The target is the FPRL1 inhibitory protein of Staphylococcus aureus: FFSYEWKGLEIAKNLADQAKKDDERIDKLMKESDKNLTPYKAETVNDLYLIVKKLSQGDVKKAVVRIKDGGPRDYYTFDLTRPLEENRKNIKVVKNGEIDSITWY

The starting binder is an antibody Fv: VH: QVQLVQSGAEVKKPGASVKVSCKASGYTFDDYDINWVRQAPRQGLEWMGMIHAFHGPTRYAQKFKDRVTMTRDTSTSTVYMELSSLRSEDTAVYYCARGRPTLYGPNGIDYWGQGTLVTVSS VL: DIVMTQTPLSLSVTPGQPASISCRSSESLRSYLGRHNLYWYLHKPGQPPQLLIYLVSRRASGVPDRFSGSGSGTDFTLKISRVEAEDVGVYYCMQNRFNILTFGGGTKVEIK

A model of the two together, with the target as the first chain:
């Protein structure tokens, strides 16, 4: 017999496990990009947020991110003071996007 | 060919405001920042702030944040810098300059306007 | 804000001789990428400033290879291997961490 609370806890654990895997994958990719002096690439908006978050320092609170070779107005705005889930309400898929620029606020 | 053409010289009295324009051409205006940098007589270069041409957000140097306003008009590819409550020490040449904050290519401030002399005298 | 300190304040150089300009920042300019947001500009009399070096050591388009930049952390250097008459002016370092820019105080280079 499963309760709805037990099923909810298992879903939450699976999401946490995936988030940890994503964080570790992105950290490894960023280290390799740094070693080879190549641009960071993001496959998803989550990847992009993780890269930007790992690059942030000091008291910056927002970032506007541009992808190379995107269409006009291809940019992503992140509130770095809030978790990604609150940023995801306007999620768009980023495929094979190289980060071109970050403007910090 | 990238060009930044600024408005002409101005003479102002203390306490007044000045608004300097910077018209951009020869590139995609929306993709870049415009920075304002000034140089007072016998002084070095001093960054005042920047505006993103498309999105409109600004960052200002702490020294100027209470007196400077930067705006843009995307239909004319023009940025404006307004400095209020002018003092004699605000006498300077004011430059607009294109910013390219890319992580991996030629970046920083790359193209500069011709400069605008603003003289503040009583 | 990050303070940029340049030395010397001025330099008088015999044509064809080398020149070296130092720039020091109050905080590290290293980004997570291992890059440093450090730039060099030349301001000639009667002209707007021009970009010489970006990201510590990369020459801007059209800049002769007699100009070279180096450094890391808080200490950076611009070298001119053979100073020519056209190199006269005031040299500035500049940093751009998190979209707050600051310039060094400048180094005036003159020909003896």
């Amino acid at each position: 017999f499963f309760s709805y609370e037990w099923k909810g806890l298992e879903i939450a654990k699976n999401l946490a496990d995936q988030a940890k895997k994503d964080d570790e994958r992105i950290d490894k990719l960023m280290k390799e990009s740094d070693k080879n002096l190549t641009p960071y690439k993001a496959e998803t908006v989550n990847d992009l947020y993780l890269i930007v978050k790992k690059l942030s320092q000091g008291d910056v609170k927002k970032a506007v991110v541009r992808i190379k070779d995107g269409g006009p107005r291809d940019y992503y705005t992140f509130d770095l003071t809030r978790p990604l889930e609150e940023n995801r309400k306007n999620i768009k898929v980023v495929k094979n996007g190289e980060i071109d620029s970050i403007t910090w606020y | 060919q990238v060009q930044l053409v600024q408005s002409g010289a101005e003479v102002k009295k203390p306490g007044a405001s000045v608004k300097v324009s910077c018209k951009a051409s020869g590139y995609t205006f929306d993709d870049y920042d415009i920075n304002w940098v000034r140089q007072a007589p016998r002084q070095g270069l001093e960054w005042m702030g920047m505006i993103h041409a498309f999105h409109g957000p600004t960052r200002y140097a702490q020294k100027f944040k209470d007196r400077v306003t930067m705006t843009r008009d995307t239909s004319t590819s023009t940025v404006y810098m307004e400095l209020s409550s002018l003092r004699s020490e605000d006498t300077a040449v004011y430059y607009c300059a294109r910013g390219r904050p890319t992580l991996y290519g030629p970046n920083g401030i790359d193209y500069w306007g011709q400069g605008t002399l603003v003289t503040v005298s009583s | 804000d990050i303070v940029m300190t340049q030395t010397p304040l001025s330099l008088s150089v015999t044509p064809g001789q080398p020149a070296s300009i130092s720039c020091r920042s109050s905080e590290s300019l290293r980004s997570y990428l291992g890059r440093h947001n450090l730039y060099w500009y030349l301001h000639k009399p009667g002209q707007p400033p021009q970009l010489l070096i970006y990201l510590v050591s990369r020459r801007a388009s059209g800049v002769p290879d007699r100009f070279s930049g180096s450094g890391s952390g808080t200490d950076f250097t611009l070298k001119i291997s053979r100073v020519e008459a056209e190199d006269v002016g005031v040299y500035y370092c500049m940093q751009n961490r998190f979209n707050i820019l600051t310039f060094g105080g400048g180094t005036k280079v003159e020909i003896k």

At the starting site, the heavy chain meets target Val64, Arg73, Tyr75 and Tyr105, with its CDR-H3 loop reaching Pro39, Tyr40 and Asp100. The light chain covers Tyr40, Leu55 through Gln57, Val60 and Trp104.

Binder residues are marked heavy or light, and unmarked residues are the target's. Numbering is sequential along each chain. All structures and binding effects here are inferred by computation, not observed. Each round mutates the reference, the best design so far, and only improvements carry forward.

Q: Light Leu33 rests against Tyr40. What happens to binding with light p.Leu33Ile?

A: Predicted binding stays level. The variant cannot be placed reliably, so its contacts are unknown.

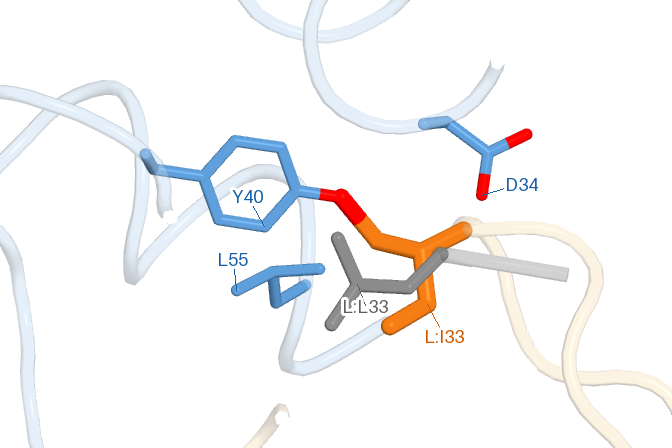
Light p.Leu33Ile near Asp34, Tyr40 and Leu55, with the old side chain gray, the new one orange and target residues blue. Each close-up shows one of several predicted models, with close polar atoms joined by dashes; the text counts only contacts that most of the models share.

Q: Light Asn37 has no steady contact, while light Asn99 hydrogen-bonds to the Trp104 backbone. Would light p.Asn37Arg with light p.Asn99His improve on the reference?

A: Yes, a slight predicted improvement, and both carry forward. The histidine lies against Trp104, while the arginine finds no steady partner. Ring packing may help, but neither mutation is tested alone.

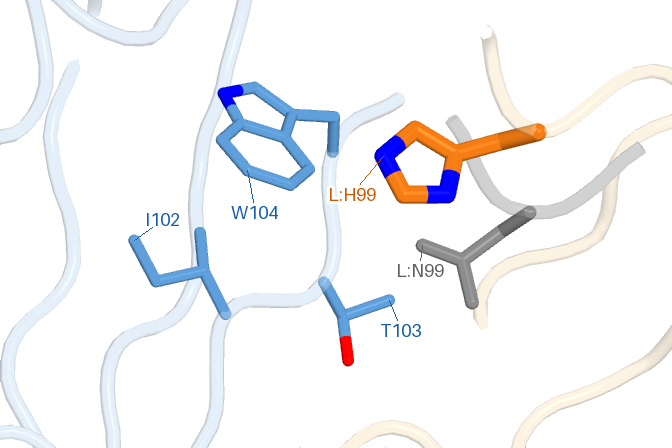
Light p.Asn99His near Ile102, Thr103 and Trp104.

Q: Heavy Tyr104 touches Pro39 and hydrogen-bonds to the Tyr40 backbone, while heavy Gly105 has no lasting contact. Following heavy p.Tyr104Arg and p.Gly105Leu, how does the binder compare?

A: It is predicted to bind comparably. The leucine stays unengaged. The arginine forms a salt bridge with Asp100 but sits near positive Arg66, which may cancel the benefit.

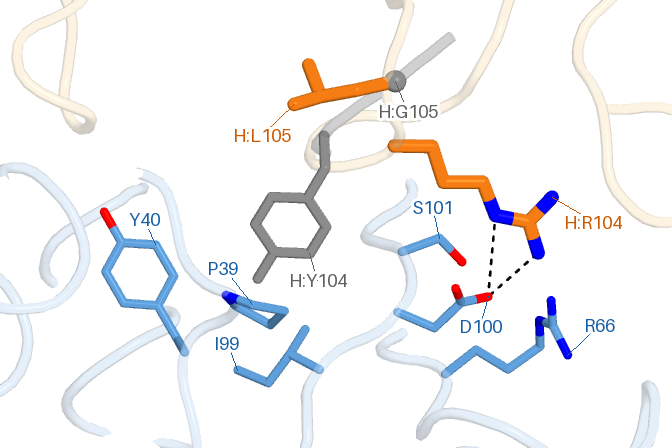
Heavy p.Tyr104Arg and p.Gly105Leu near Tyr40, Arg66 and Asp100.

Q: Heavy Thr102 grazes Asp100 and Ser101, heavy Tyr104 holds Pro39 and Tyr40, and light Phe98 leans on Gln57. Is combining heavy p.Thr102Arg, heavy p.Tyr104Leu and light p.Phe98Ser an upgrade?

A: No, more of a predicted sidegrade. The arginine pairs with Asp100, while the leucine only brushes Pro39 and the serine Gln57. The salt bridge may offset lost aromatic packing.

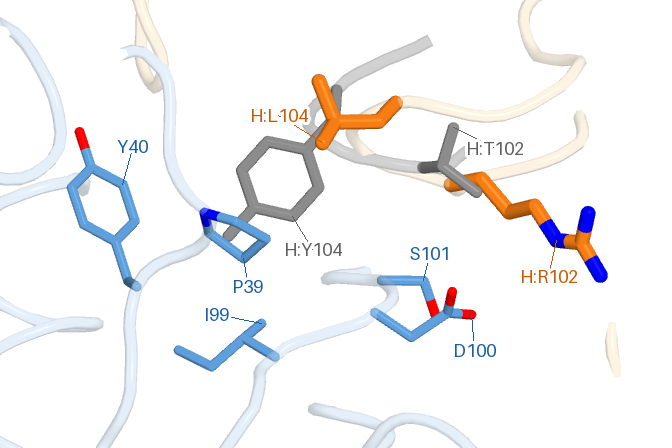
Heavy p.Tyr104Leu and p.Thr102Arg near Pro39, Tyr40 and Asp100.

Q: Heavy His55 sits against Val64 and Tyr75. What happens to binding with heavy p.His55Phe?

A: Predicted binding deteriorates. Phenylalanine keeps both partners and adds Tyr105, so the contacts do not explain the loss.

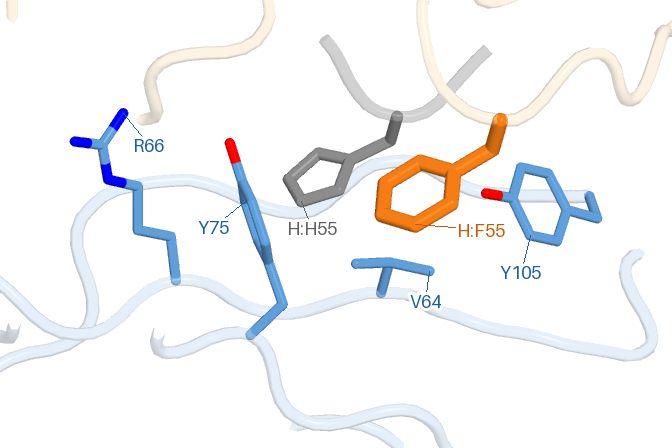
Heavy p.His55Phe near Val64, Tyr75 and Tyr105.

Q: Heavy Arg59 skims Asp59, Val60, Trp104 and Tyr105. Would heavy p.Arg59Phe improve on the reference?

A: No, a large predicted setback, with no dependable pose. A flexible, positive side chain may suit the surroundings of acidic Asp59 better than a rigid, nonpolar ring.

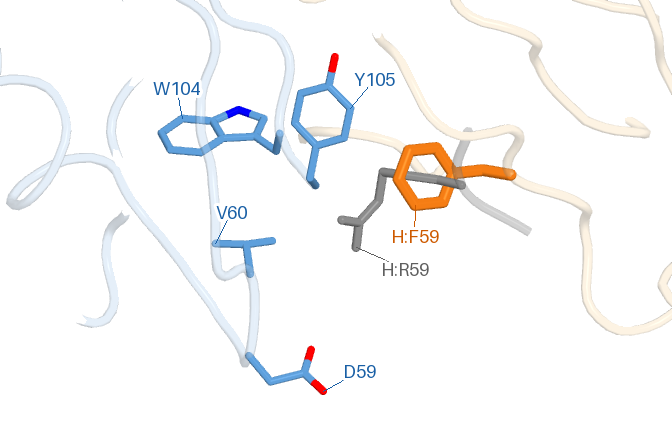
Heavy p.Arg59Phe near Asp59, Val60, Trp104 and Tyr105.

Q: Heavy Leu103 touches Ile102 and pairs backbones with Asp100, light Arg97 grazes Gln57, and light His99 meets Trp104. How does the binder compare after heavy p.Leu103Val, light p.Arg97Thr and light p.His99Phe?

A: It is predicted to bind far worse, and its placement is uncertain. The shorter, β-branched valine may fit poorly against the target strand, but any of the mutations could be responsible.

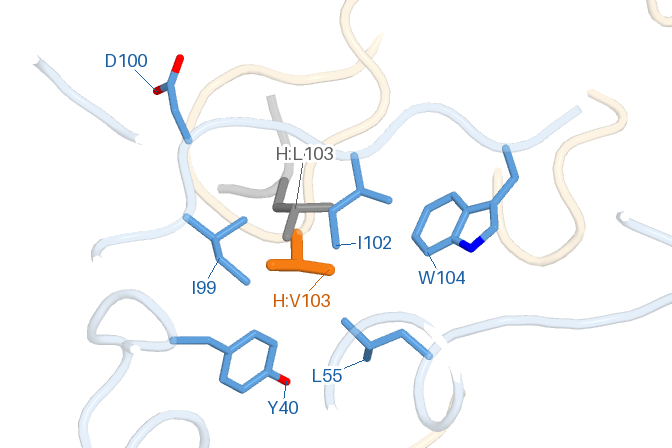
Heavy p.Leu103Val near Ile99, Asp100 and Ile102.

Q: Heavy Tyr104 engages Pro39 and the Tyr40 backbone. Is heavy p.Tyr104Arg alone an upgrade?

A: No, a predicted downgrade, without a trustworthy pose. Losing the ring and its hydroxyl plausibly hurts. The earlier level result suggests that heavy p.Gly105Leu can compensate, though how is unclear.

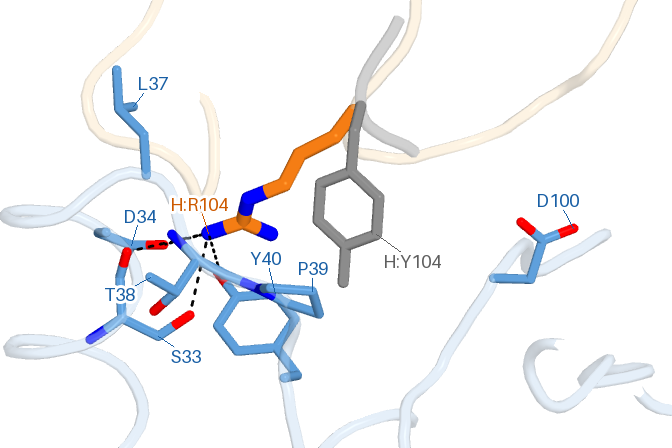
Heavy p.Tyr104Arg near Pro39, Tyr40 and Asp100.

Q: Light Phe98 lies against Gln57. What happens to binding with light p.Phe98Val?

A: Predicted binding deteriorates slightly. Valine hardly reaches Gln57, though lost contact need not be the cause.

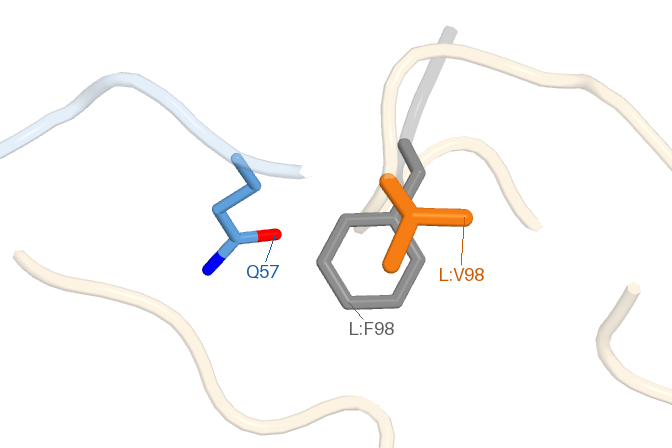
Light p.Phe98Val near Gln57.

Q: Heavy Leu103 contacts Ile102 and the Asp100 backbone. Would heavy p.Leu103Asp improve on the reference?

A: No, a predicted setback. No reliable pose emerges, but a negative charge probably suits neither nonpolar Ile102 nor acidic Asp100.

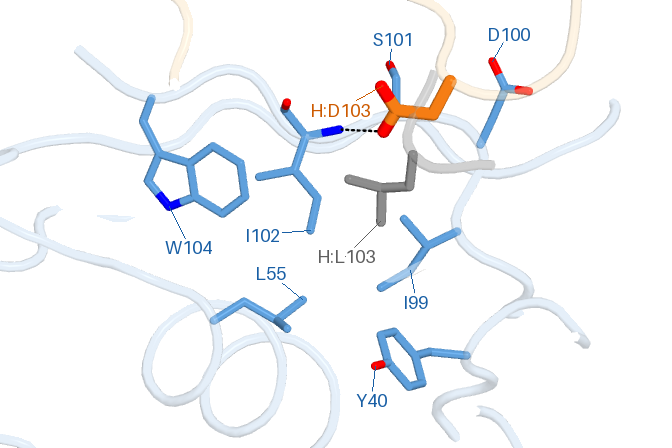
Heavy p.Leu103Asp near Ile99, Asp100 and Ile102.

Q: Light Leu33 now touches Ser33, Asp34, Leu37 and Tyr40, and its backbone hydrogen-bonds to Asp34. Following light p.Leu33Ile in this reference, how does the binder compare?

A: It is expected to bind comparably. Isoleucine keeps the hydrogen bond and meets Leu37, Thr38 and Tyr40, apparently an even exchange between similar side chains.

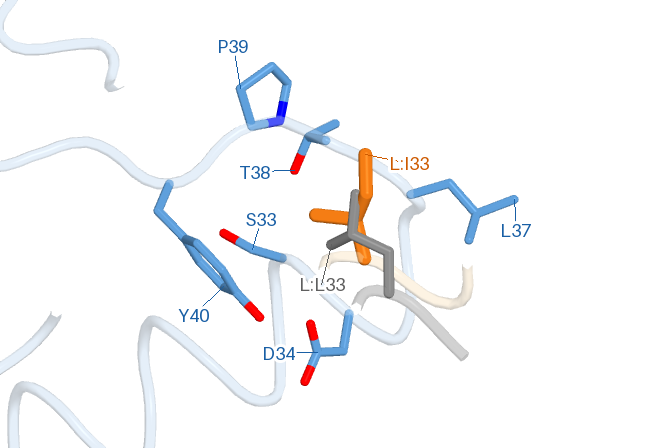
Light p.Leu33Ile near Asp34, Leu37, Thr38 and Tyr40.

Q: Light Phe98 rests on Gln57. Is light p.Phe98Asn an upgrade?

A: No, a computed sidegrade. Asparagine makes no steady contact, so the ring appears dispensable here, and lost packing alone does not explain the valine result.

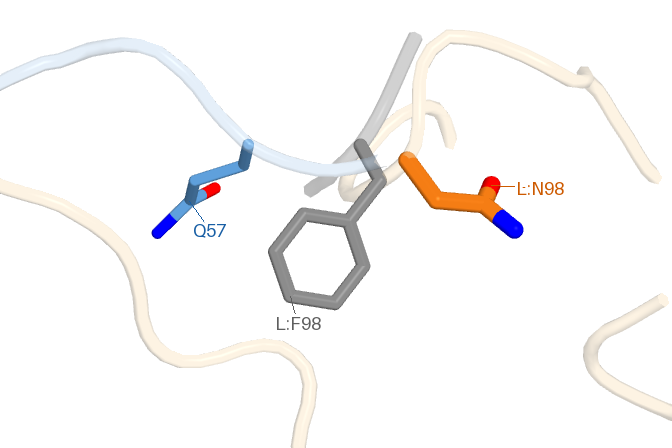
Light p.Phe98Asn near Gln57.

Q: Heavy His55 meets Val64 and Tyr75, heavy Pro57 meets Tyr105, and light Leu33 touches Ser33, Asp34, Leu37 and Tyr40. What happens with heavy p.His55Phe, heavy p.Pro57Val and light p.Leu33Ile together?

A: Predicted binding improves slightly, and all three carry forward. Phenylalanine adds Arg66, valine keeps Tyr105, and isoleucine touches Leu37 while its backbone hydrogen-bonds to Asp34 and Tyr40. Since phenylalanine alone is unfavorable and isoleucine neutral, removing the rigid proline may let CDR-H2 adjust, although valine is not tested alone.

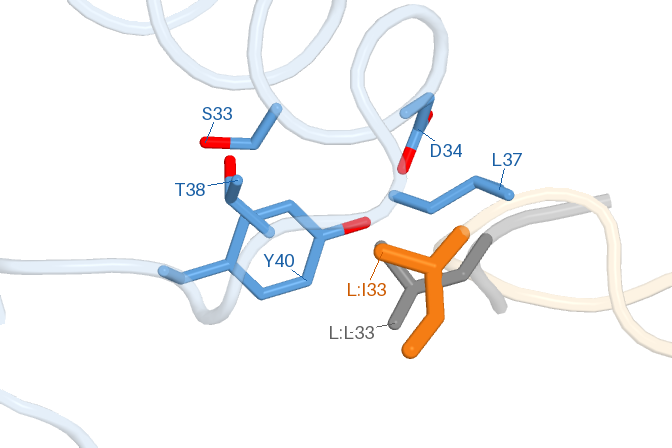
Light p.Leu33Ile near Asp34, Leu37 and Tyr40.

Q: Heavy Thr102 brushes Asp100 and Ser101, heavy Leu103 engages Ile99, Asp100 and Ile102, and light His99 touches Val60 and Trp104. Would heavy p.Thr102Asp, heavy p.Leu103Asp and light p.His99Ser together improve on the reference?

A: No, a large predicted setback, with the pose unresolved. Repulsion from Asp100 and lost packing are both plausible, and this round cannot separate them.

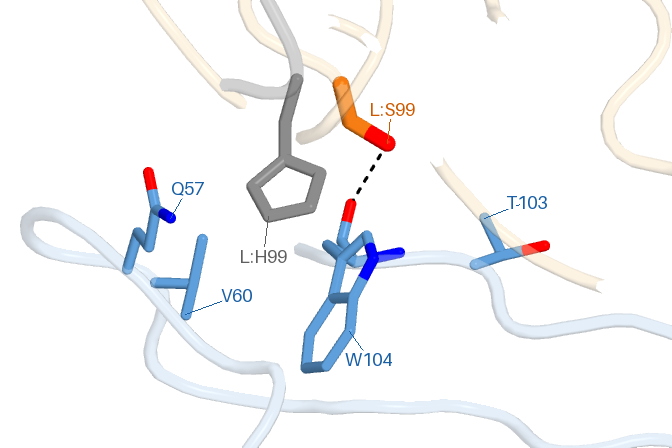
Light p.His99Ser near Val60 and Trp104.

Q: Light Arg97 only grazes Gln57. Following light p.Arg97Lys, how does the binder compare?

A: It is predicted to bind better and becomes the reference. Lysine hydrogen-bonds to Gln57, perhaps because its compact charged tip fits more easily. Elsewhere, light Tyr32 gains a hydrogen bond to Asp27.

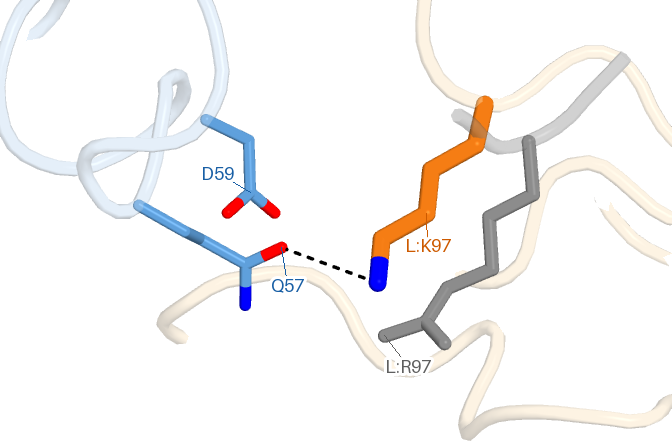
Light p.Arg97Lys near Gln57 and Asp59.

Q: Heavy Asp33, in CDR-H1, has no steady target partner. Is heavy p.Asp33Ile an upgrade?

A: Yes, a predicted upgrade, and it is kept. Isoleucine merely brushes Thr103, but heavy Pro101 and light His99 gain hydrogen bonds to the Ile102 backbone. Removing a charge may help neighboring loops settle against this strand.

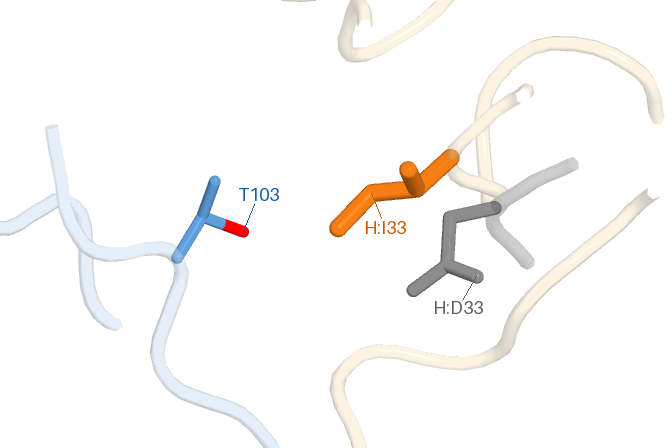
Heavy p.Asp33Ile near Thr103.

Q: Heavy Phe55 covers Val64, Arg66 and Tyr75. What happens to binding with heavy p.Phe55Val?

A: Predicted binding stays level. Valine still reaches Val64 and Tyr75, suggesting that a smaller nonpolar group suffices in this reference.

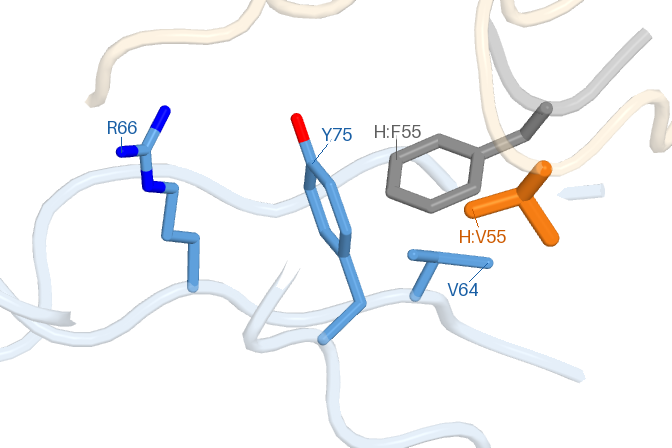
Heavy p.Phe55Val near Val64, Arg66 and Tyr75.

Q: Heavy Tyr104 lies on Pro39 and Tyr40, hydrogen-bonding to the latter's backbone. Light Tyr32 hydrogen-bonds to Asp27 and touches Met30, Lys54 and Leu55. Would heavy p.Tyr104Phe with light p.Tyr32Gln improve on the reference?

A: No, a predicted setback. Phenylalanine contacts Thr38, Pro39 and Tyr40 but lacks the bonding hydroxyl, and glutamine finds no steady partner. Either loss could matter.

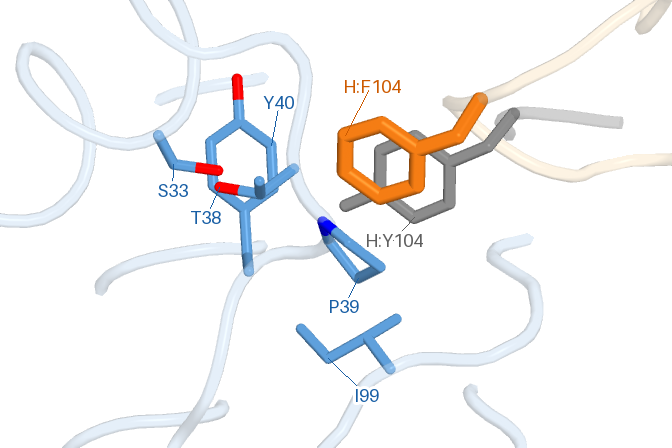
Heavy p.Tyr104Phe near Thr38, Pro39 and Tyr40.

Q: Heavy Val57 touches Tyr105, and light Ile33 touches Asp34. Following heavy p.Val57Pro and light p.Ile33Leu, how does the binder compare?

A: It is predicted to bind far worse. Proline keeps Tyr105, but leucine moves to Pro39 and Tyr40, and the pose shifts. Heavy Phe55 again fares poorly alongside these two original residues, suggesting that the positions depend on one another.

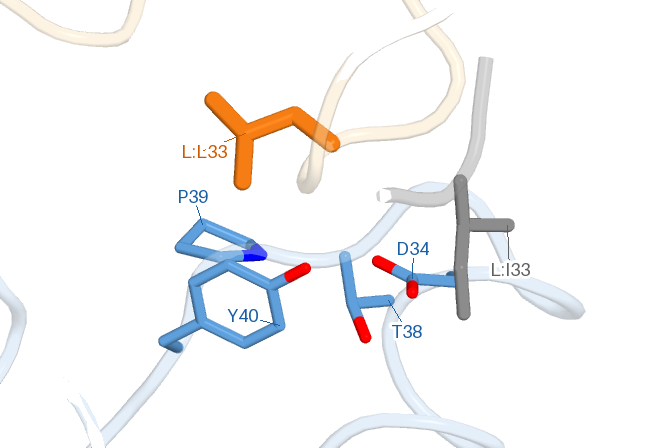
Light p.Ile33Leu near Asp34, Pro39 and Tyr40, with the old binder laid onto the new pose.

The best design carries heavy p.Asp33Ile, p.His55Phe and p.Pro57Val, with light p.Leu33Ile, p.Asn37Arg, p.Arg97Lys and p.Asn99His. It is predicted to bind far better than the start, and its interface is modelled with moderate confidence.

Its sequence is: VH: QVQLVQSGAEVKKPGASVKVSCKASGYTFDDYIINWVRQAPRQGLEWMGMIHAFFGVTRYAQKFKDRVTMTRDTSTSTVYMELSSLRSEDTAVYYCARGRPTLYGPNGIDYWGQGTLVTVSS VL: DIVMTQTPLSLSVTPGQPASISCRSSESLRSYIGRHRLYWYLHKPGQPPQLLIYLVSRRASGVPDRFSGSGSGTDFTLKISRVEAEDVGVYYCMQNKFHILTFGGGTKVEIK

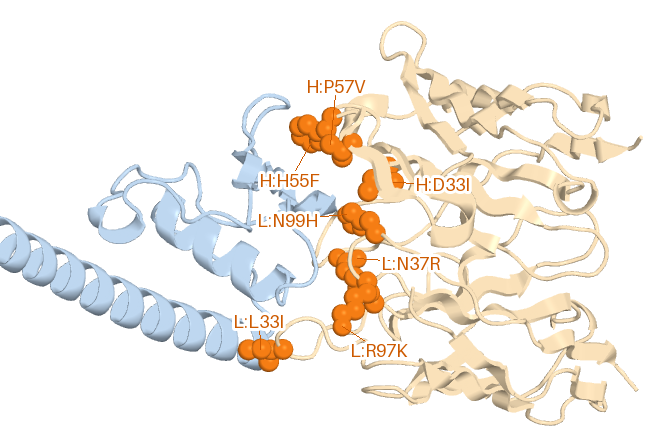
The whole final complex, with the target pale blue, the binder pale orange and side chains that differ from the start as orange spheres.

The predictions favor a binder that follows the target's Ile99 to Tyr105 stretch, with backbone hydrogen bonds from heavy Pro101 and heavy Leu103, that leucine against Ile99 and Ile102, and light His99 against Trp104. Tyrosines at heavy 104 and light 32 combine packing with hydrogen bonds around Tyr40 and Asp27, respectively. The clearest individual gains come from lysine at light 97, facing Gln57, and isoleucine in place of aspartate at heavy 33.

They also favor a nonpolar residue at heavy 55 over Val64 and Tyr75, when accompanied by heavy Val57 and light Ile33. Light 98 appears more tolerant. They disfavor aspartate at heavy 103, phenylalanine in place of heavy Arg59, arginine alone at heavy 104, and restoring heavy Pro57 and light Leu33 together.